The target is a cyclic nucleotide-binding domain-containing protein from Alphaproteobacteria, possibly just one domain of it. Its site is a largely hydrophobic surface of helices bordered by strands, and our starting binder is a three-helix minibinder of 65 residues. All structures and effects on binding here are a prediction model's estimates, not measurements.

Target sequence: MPRESYVKRPLRITAGALLTRRGAESFFGYVVLEGTLGAFIDAEGDKPLIHDGEQVCFKRGALIGDTAIITDKPFIVTTRALVDTTVIEIDAREIRRHIRGMPPILKGMLRVQAERVHQLVNDALHTHRSEVGVSEALLFSAVIGEAWIDEKLR

Starting binder: DEPTEEEIEKMVLLNLLAKIFYRLKLMRGHPEYDKQFDEFMDVVKEILPEAAEIFLRWKEEFFDN

A model of the two together, with the target as the first chain:
């Protein structure tokens, strides 16, 4: 299977700056190496995505932008660095290549999950940040990524 | 030090597999759940074998609570 490989590049994002913006084209995904990005439901990054009274955040090991890339849609949440943050920028085509190699049933599950997250974020924006379901999906991904880093890179 | 390209690729794979894993959590009662979870674990063992034990542990923690 032919492949296209891009250099994965570290990016530094100063505290307060946006990394991804809801509605922007999803040309890249990002893996967090250091720092913290907070999730927001609005394009301006002013309305935090909340779960159990706390903002959903992406920390070391988390992948950002994959939901949009999976569905070939614009980014669905805005992310803003809460502290100085370093990420690795990864071409969306490389992420899609990994998905393409999966069995169809698993690709289907991945797409259904991504579309569900998109819908729930849209509903939360419309209805005052109702976070149940949406927050669990985003939080689950962030927690698992962080646990992998703690076990494999320490 | 910065992770290698291989380590970054594994982080990407883990995050994608975790979304499938979460979807399987939501399917617990579906007649196809056991078969599809086994197929998922076969894929994990093929493409990211070091994560297989992690997903089994998370199944105990998050599915079977």
């Amino acid at each position: 299977m032919p492949r296209e490989s891009y250099v994965k590049r570290p990016l530094r994002i100063t505290a307060g700056a946006l990394l991804t913006r809801r509605g922007a084209e999803s040309f890249f995904g990002y893996v967090v190496l250091e720092g913290t990005l907070g999730a927001f439901i609005d394009a301006e990054g002013d309305k935090p995505l909340i779960h159990d009274g706390e903002q959903v955040c992406f920390k070391r090991g988390a992948l950002i932008g994959d939901t949009a890339i999976i569905t070939d849609k614009p980014f669905i949440v805005t992310t803003r660095a809460l502290v100085d943050t370093t990420v690795i920028e990864i071409d969306a085509r490389e992420i899609r290549r990994h998905i393409r190699g999966m069995p169809p049933i698993l690709k289907g599950m991945l797409r259904v999950q991504a579309e569900r997250v998109h819908q729930l974020v849209n509903d939360a924006l419309h209805t005052h940040r109702s976070e149940v379901g949406v927050s669990e999906a985003l939080l689950f991904s962030a927690v698992i990524g962080e646990a992998w880093i703690d076990e494999k890179l320490r | 030090d910065e992770p290698t390209e291989e380590e970054i690729e594994k982080m990407v794979l883990l995050n994608l597999l975790a979304k499938i894993f979460y979807r399987l959590k939501l399917m617990r009662g579906h007649p196809e759940y056991d078969k599809q979870f086994d197929e998922f674990m076969d894929v994990v063992k093929e493409i990211l074998p070091e994560a297989a034990e992690i997903f089994l542990r998370w199944k105990e923690e998050f599915f079977d609570n």

Each round mutates the best design so far, initially the starting binder, and is judged against it. Mutations are always in the binder, while three-letter names such as Trp148 belong to the target unless marked otherwise.

Which way does predicted binding move with leucine 48 to glutamine and glutamate 50 to aspartate? It deteriorates. Both original residues, one in a loop and one in the third helix, rest against Trp148. Aspartate forms a salt bridge with Lys152, but neither newcomer keeps the tryptophan contact. The charge pair apparently cannot repay the lost packing.

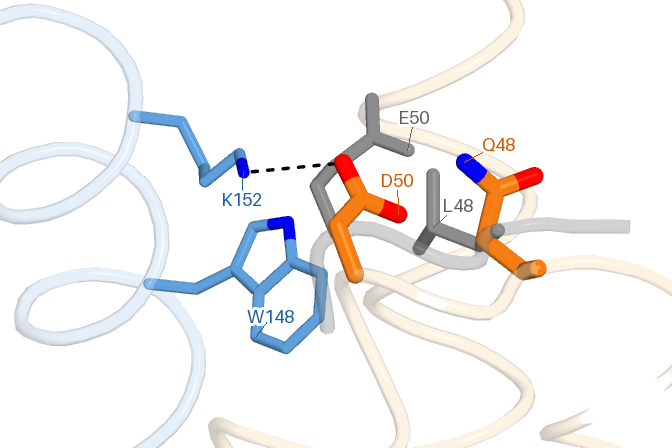
Glutamate 50 to aspartate and leucine 48 to glutamine near Trp148 and Lys152, with old side chains gray, new ones orange and target residues blue. Dashes in these pictures mark polar contacts in a single prediction; the text follows the consensus of the predictions, so the two can differ.

Do leucine 13 to aspartate, isoleucine 20 to asparagine and phenylalanine 62 to methionine reduce predicted binding? Yes, sharply. Isoleucine 20, in the first helix, fits among Met102, Leu106, Met109 and Leu110, whereas asparagine reaches only Met109. A polar amide in this greasy patch is a likely culprit, though not the only suspect. Aspartate 13 trades packing on His98 for a hydrogen bond, and methionine 62 still meets Phe140.

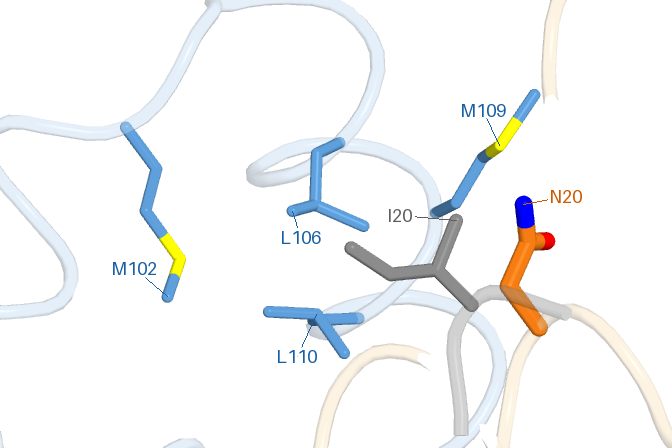
Isoleucine 20 to asparagine, with Met102, Leu106, Met109 and Leu110.

Good or bad for modelled binding: lysine 19 to histidine, glutamate 50 to glutamine and phenylalanine 62 to valine? Neither, so the starting binder stays. Histidine replaces the first helix's salt bridge to Asp66 with a hydrogen bond and adds packing against Gln113. Positions 50 and 62 largely let go of the target, suggesting that their contacts are dispensable or compensated.

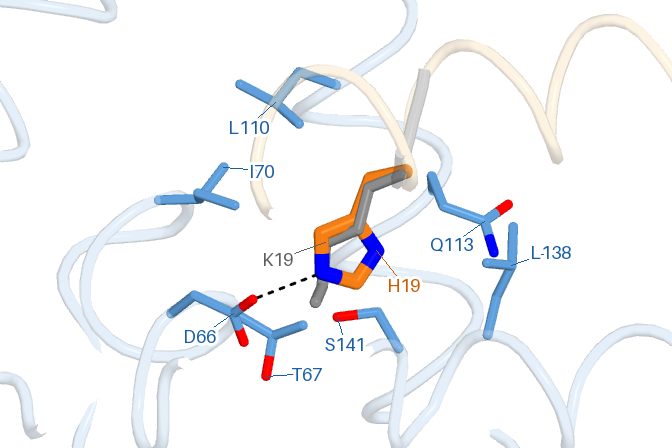
Lysine 19 to histidine, with Asp66, Leu110, Gln113 and Ser141.

Could you tell me whether lysine 19 to threonine and tyrosine 22 to lysine improve predicted affinity? No, it is steady, and neither is kept. Threonine gives up Asp66 but lies against Leu110 and Gln113. Lysine 22 exchanges the tyrosine's broad footprint on Gln113, Glu136, Ala137 and Phe140 for Leu139 alone. A gain at one position could be masking a loss at the other.

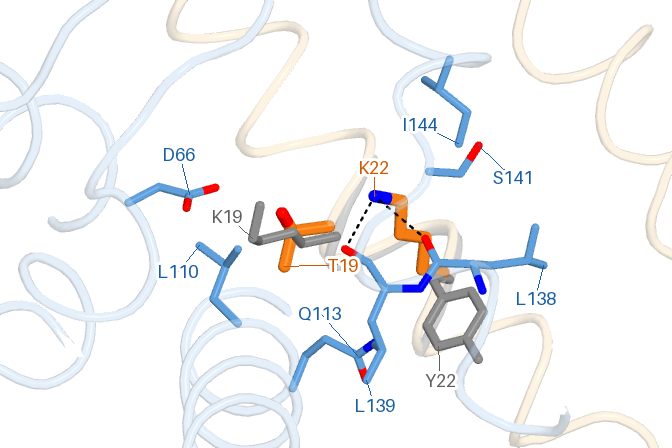
Tyrosine 22 to lysine and lysine 19 to threonine, with Asp66, Leu110, Gln113 and Leu139.

Are glutamate 2 to tyrosine, alanine 18 to valine and isoleucine 20 to tyrosine likely to hurt the interaction? Yes, the predicted loss is large. Tyrosine 2 picks up Pro10 and Leu33, and valine 18 adds Phe140, but tyrosine 20 loses Met102 and Leu110. A second steep fall involving position 20 suggests that its patch prefers a compact aliphatic side chain.

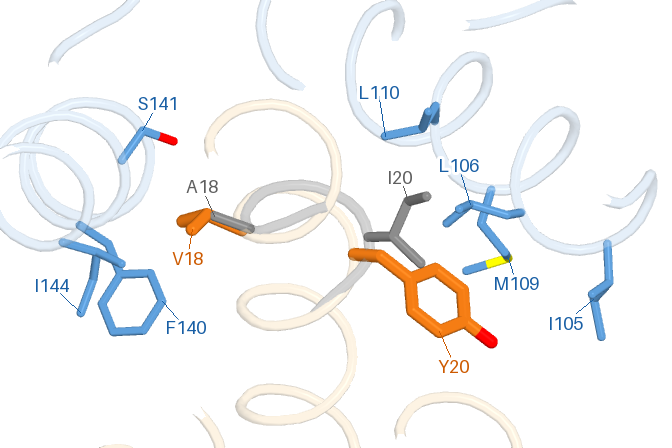
Isoleucine 20 to tyrosine and alanine 18 to valine, with Leu106, Met109, Leu110, Phe140 and Ile144.

In which direction do leucine 24 to tyrosine, alanine 51 to lysine and phenylalanine 62 to tyrosine push computed binding? Downward. The ring at 24 finds only Met109, which leucine already touches. Lysine 51 merely grazes Trp148, as alanine does, and tyrosine 62 leaves Phe140. The added bulk earns no new partners, and nearby first-helix contacts slip.

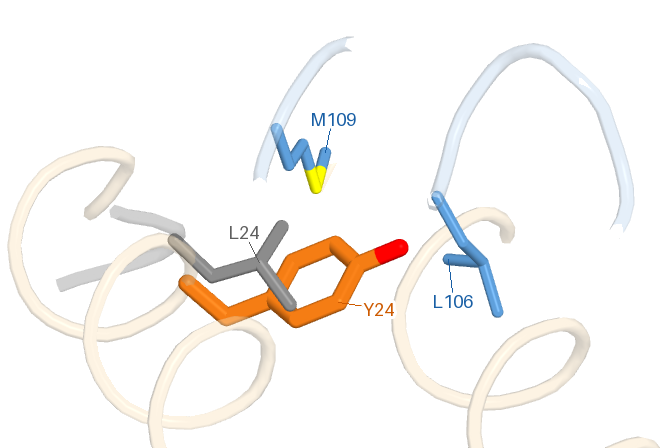
Leucine 24 to tyrosine, with Leu106 and Met109.

Do glutamate 2 to tryptophan, leucine 26 to valine and glutamate 39 to aspartate weaken predicted binding? No, it holds, and the starting binder remains. Tryptophan, near the binder's amino terminus, spreads over Pro10, Leu33, Thr86 and Ile88. Valine 26 loses a faint touch on Gln113, and the shorter acid at 39 no longer reaches Ile105. New contacts at the edge need not yield a net gain.

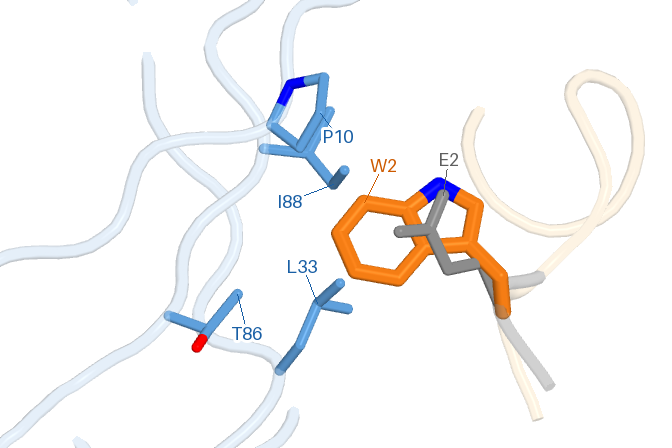
Glutamate 2 to tryptophan, with Pro10, Leu33, Thr86 and Ile88.

Are lysine 19 to isoleucine, isoleucine 20 to valine and tryptophan 58 to glutamine good or bad for expected binding? Neither, and they are set aside. Isoleucine 19 packs against Asp66, Leu110 and Gln113 without a salt bridge, while glutamine 58 only brushes Ile144. Valine 20 retains Leu106, Met109 and Leu110, plausibly because it preserves isoleucine's branched, nonpolar character.

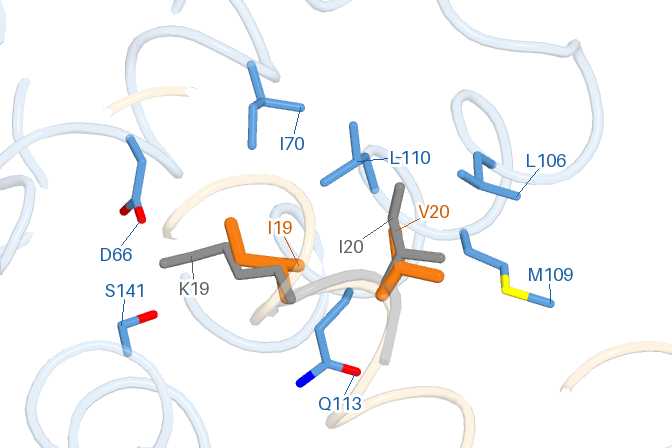
Lysine 19 to isoleucine and isoleucine 20 to valine, with Asp66, Leu106, Met109, Leu110 and Gln113.

Would you say that glutamine 36 to tyrosine, valine 43 to threonine and isoleucine 54 to valine raise predicted affinity? Yes, it improves, and all three enter the best design so far. In the second helix, tyrosine 36 inherits Ile105 and Met109, and threonine 43 keeps Pro103 and Leu106. Valine 54 stays on Trp148 and also meets Lys152. An aromatic face may cover hydrophobic neighbours better than an amide, but the partners change too little to explain the gain or assign credit.

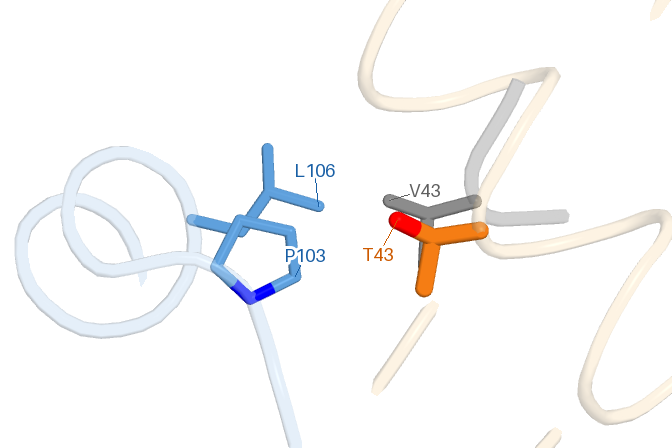
Valine 43 to threonine, with Pro103 and Leu106.

Is the interaction likely to suffer from methionine 11 to serine, lysine 19 to proline and glutamate 39 to histidine? Yes, it is predicted to weaken. Serine hydrogen-bonds to the Gly61 backbone but abandons Val31, and histidine 39 loses Ile105. Proline trades Asp66 for Leu110 and Gln113, yet lacks the backbone hydrogen a helix needs, so it may strain the binder's main contact helix.

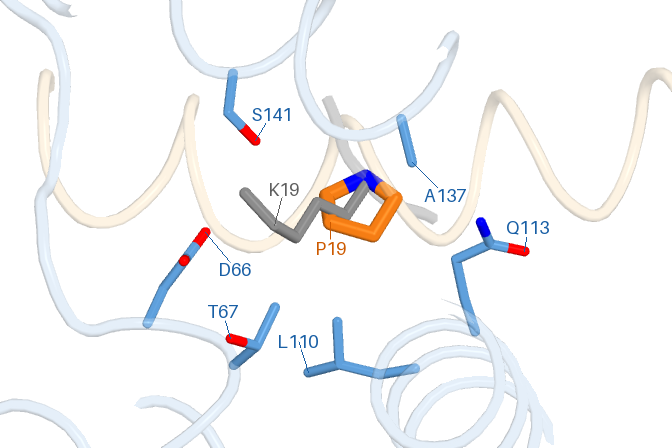
Lysine 19 to proline, with Asp66, Leu110 and Gln113.

Where does predicted binding go with lysine 10 to methionine, leucine 16 to phenylalanine and methionine 27 to arginine? Down. Leucine 16 sits against Ile99 and Met102. Phenylalanine loses Met102 but reaches much further, to Leu63, Asp66, Ile70, Ile95, His98 and Leu110, which could mean crowding rather than fit. Methionine 10 shifts from Leu153 to Trp148, and arginine 27 forfeits Met109, another possible cost.

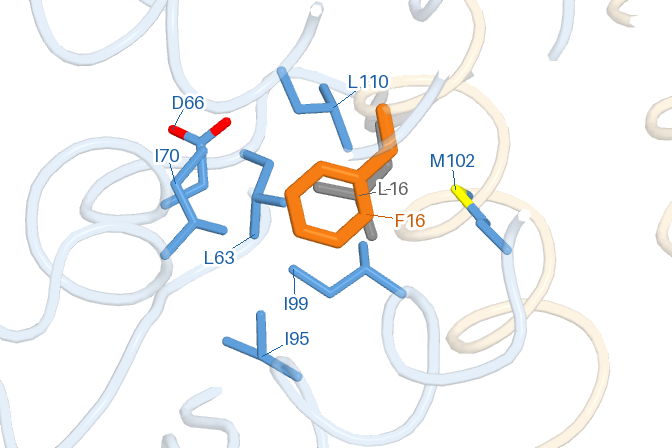
Leucine 16 to phenylalanine, with Leu63, Asp66, Ile70, Ile95, Ile99, Met102 and Leu110.

Do leucine 16 to methionine and lysine 19 to glutamate reduce modelled binding? Yes, they do. Methionine keeps leucine's partners and adds His98 and Leu110. Glutamate, however, puts a negative charge beside Asp66 where there was a salt bridge. Repulsion is the simplest reading, although methionine may contribute.

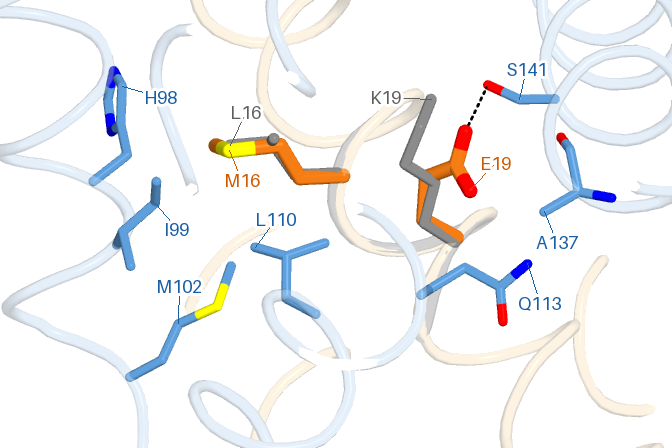
Leucine 16 to methionine and lysine 19 to glutamate, with Ile99, Met102, Leu110 and Ala137.

Good or bad for predicted binding: lysine 19 to threonine and glutamate 39 to isoleucine? Good, and both join the best design so far. Threonine again exchanges Asp66 for Leu110 and Gln113. Isoleucine 39 keeps Pro103 and Ile105 and adds Leu106, replacing an acid with a side chain that matches its nonpolar surroundings. That is an appealing explanation, but neither mutation is tested alone.

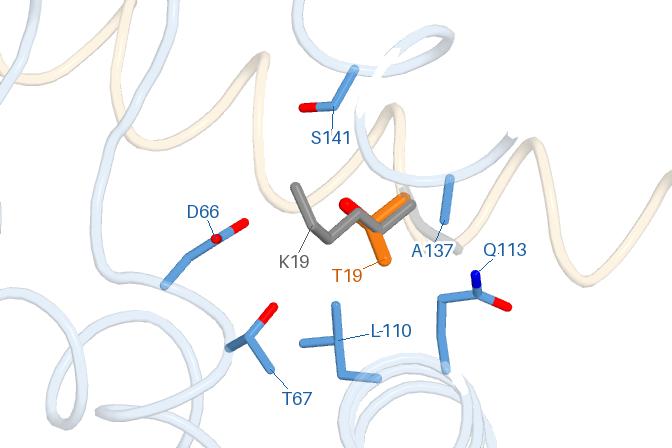
Lysine 19 to threonine, with Asp66, Leu110 and Gln113.

Could you say whether proline 3 to phenylalanine, leucine 14 to valine and valine 54 to phenylalanine improve computed affinity? No, it stays level, and none is adopted. Phenylalanine 3 extends from Leu33 to Arg60 and Leu153, phenylalanine 54 adds Ile144 and Ala147, and valine 14 still touches Trp148. These positions seem to have room for change without rewarding it.

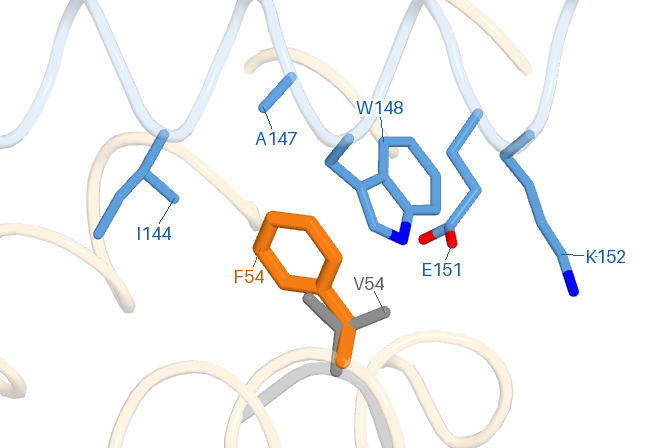
Valine 54 to phenylalanine, with Ile144, Ala147 and Trp148.

Would threonine 19 to valine and leucine 24 to phenylalanine be expected to hurt the interaction? Yes, they likely do. Valine keeps Leu110 and Gln113, and phenylalanine keeps Met109, so the contacts offer no clear reason. Still, both rings tried at 24 accompany a decline, and threonine's hydroxyl may suit its partly polar setting better than valine's methyl.

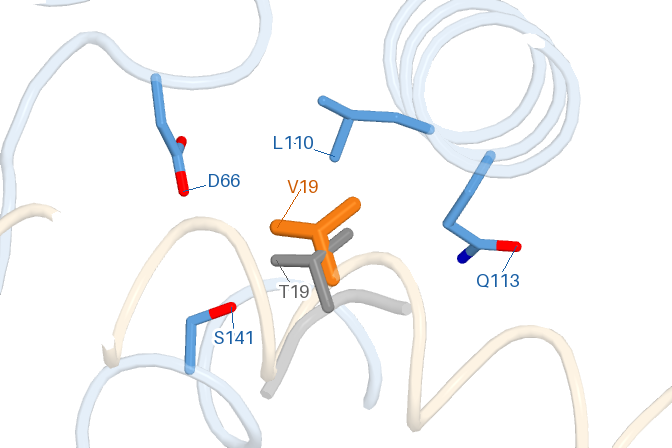
Threonine 19 to valine, with Asp66, Leu110, Gln113 and Ser141.

Which way do glutamate 5 to aspartate, isoleucine 8 to valine and leucine 14 to phenylalanine shift predicted binding? Neither way, so they are left behind. Early in the first helix, aspartate swaps a hydrogen bond with Ser5 for a salt bridge with Lys8, and valine preserves packing on Ile88 and Ile90. Phenylalanine 14 loses Trp148, so gains and losses may cancel.

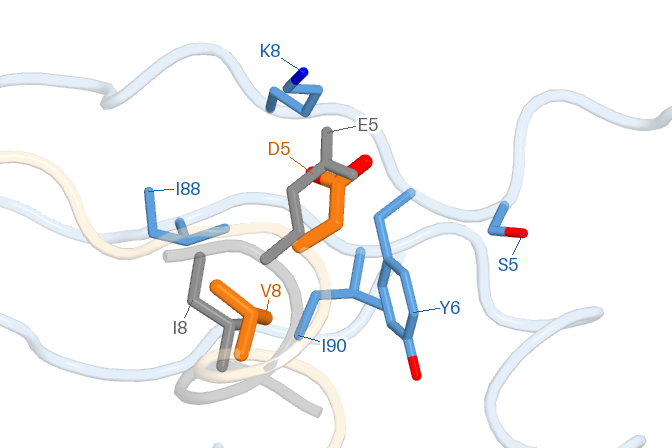
Isoleucine 8 to valine and glutamate 5 to aspartate, with Ser5, Tyr6, Lys8, Ile88 and Ile90.

Do glutamate 5 to glutamine, methionine 11 to isoleucine and phenylalanine 40 to valine lower predicted binding? Yes, they lower it. Glutamine loses the Ser5 hydrogen bond, while valine 40 gains packing on Leu106 and Met109. Isoleucine 11 keeps Val31 and Ile149 and adds Gly61, but the binder's nearby Asn15 loses Ala62. Perhaps a branched side chain fits here less easily than flexible methionine.

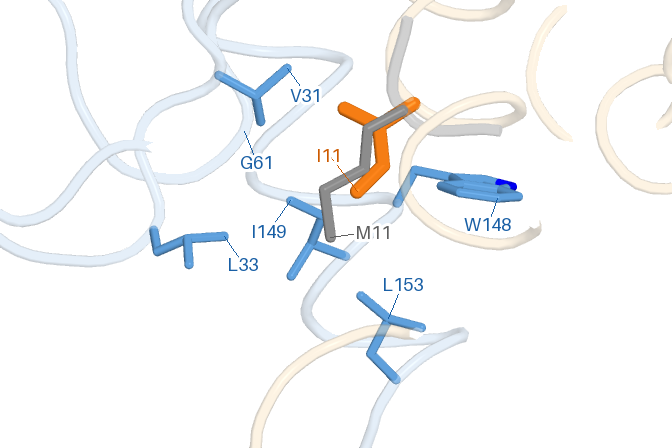
Methionine 11 to isoleucine, with Val31, Gly61 and Ile149.

The best design overall carries lysine 19 to threonine, glutamine 36 to tyrosine, glutamate 39 to isoleucine, valine 43 to threonine and isoleucine 54 to valine. It is predicted to bind far better than the starting binder, with a confidently modelled interface.

Final binder: DEPTEEEIEKMVLLNLLATIFYRLKLMRGHPEYDKYFDIFMDTVKEILPEAAEVFLRWKEEFFDN

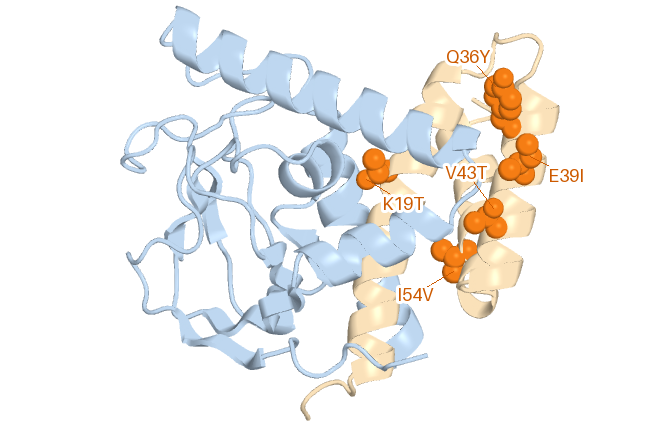
The whole final complex, with the target pale blue, the binder pale orange and side chains that differ from the start as orange spheres.

So what does this target want? The predictions favor a first helix with methionine at 11 against Val31 and Ile149, leucine at 16 against Ile99 and Met102, a compact aliphatic residue at 20 among Leu106, Met109 and Leu110, and leucine at 24 on Met109. The binder's Asn15, never varied, supplies hydrogen bonds to Ser141 and the backbone of Gly61 and Leu63. Threonine serves at 19, where a salt bridge appears optional.

They also favor a second helix covering Pro103, Ile105, Leu106 and Met109 with tyrosine at 36, isoleucine at 39 and threonine at 43, and a third with nonpolar packing on Trp148 from position 54. Since mutations come in groups, individual blame is an inference, but the predictions argue against polar or aromatic residues at 20, rings at 16 or 24, an acid or proline at 19, and trading hydrophobic packing for a salt bridge at the rim.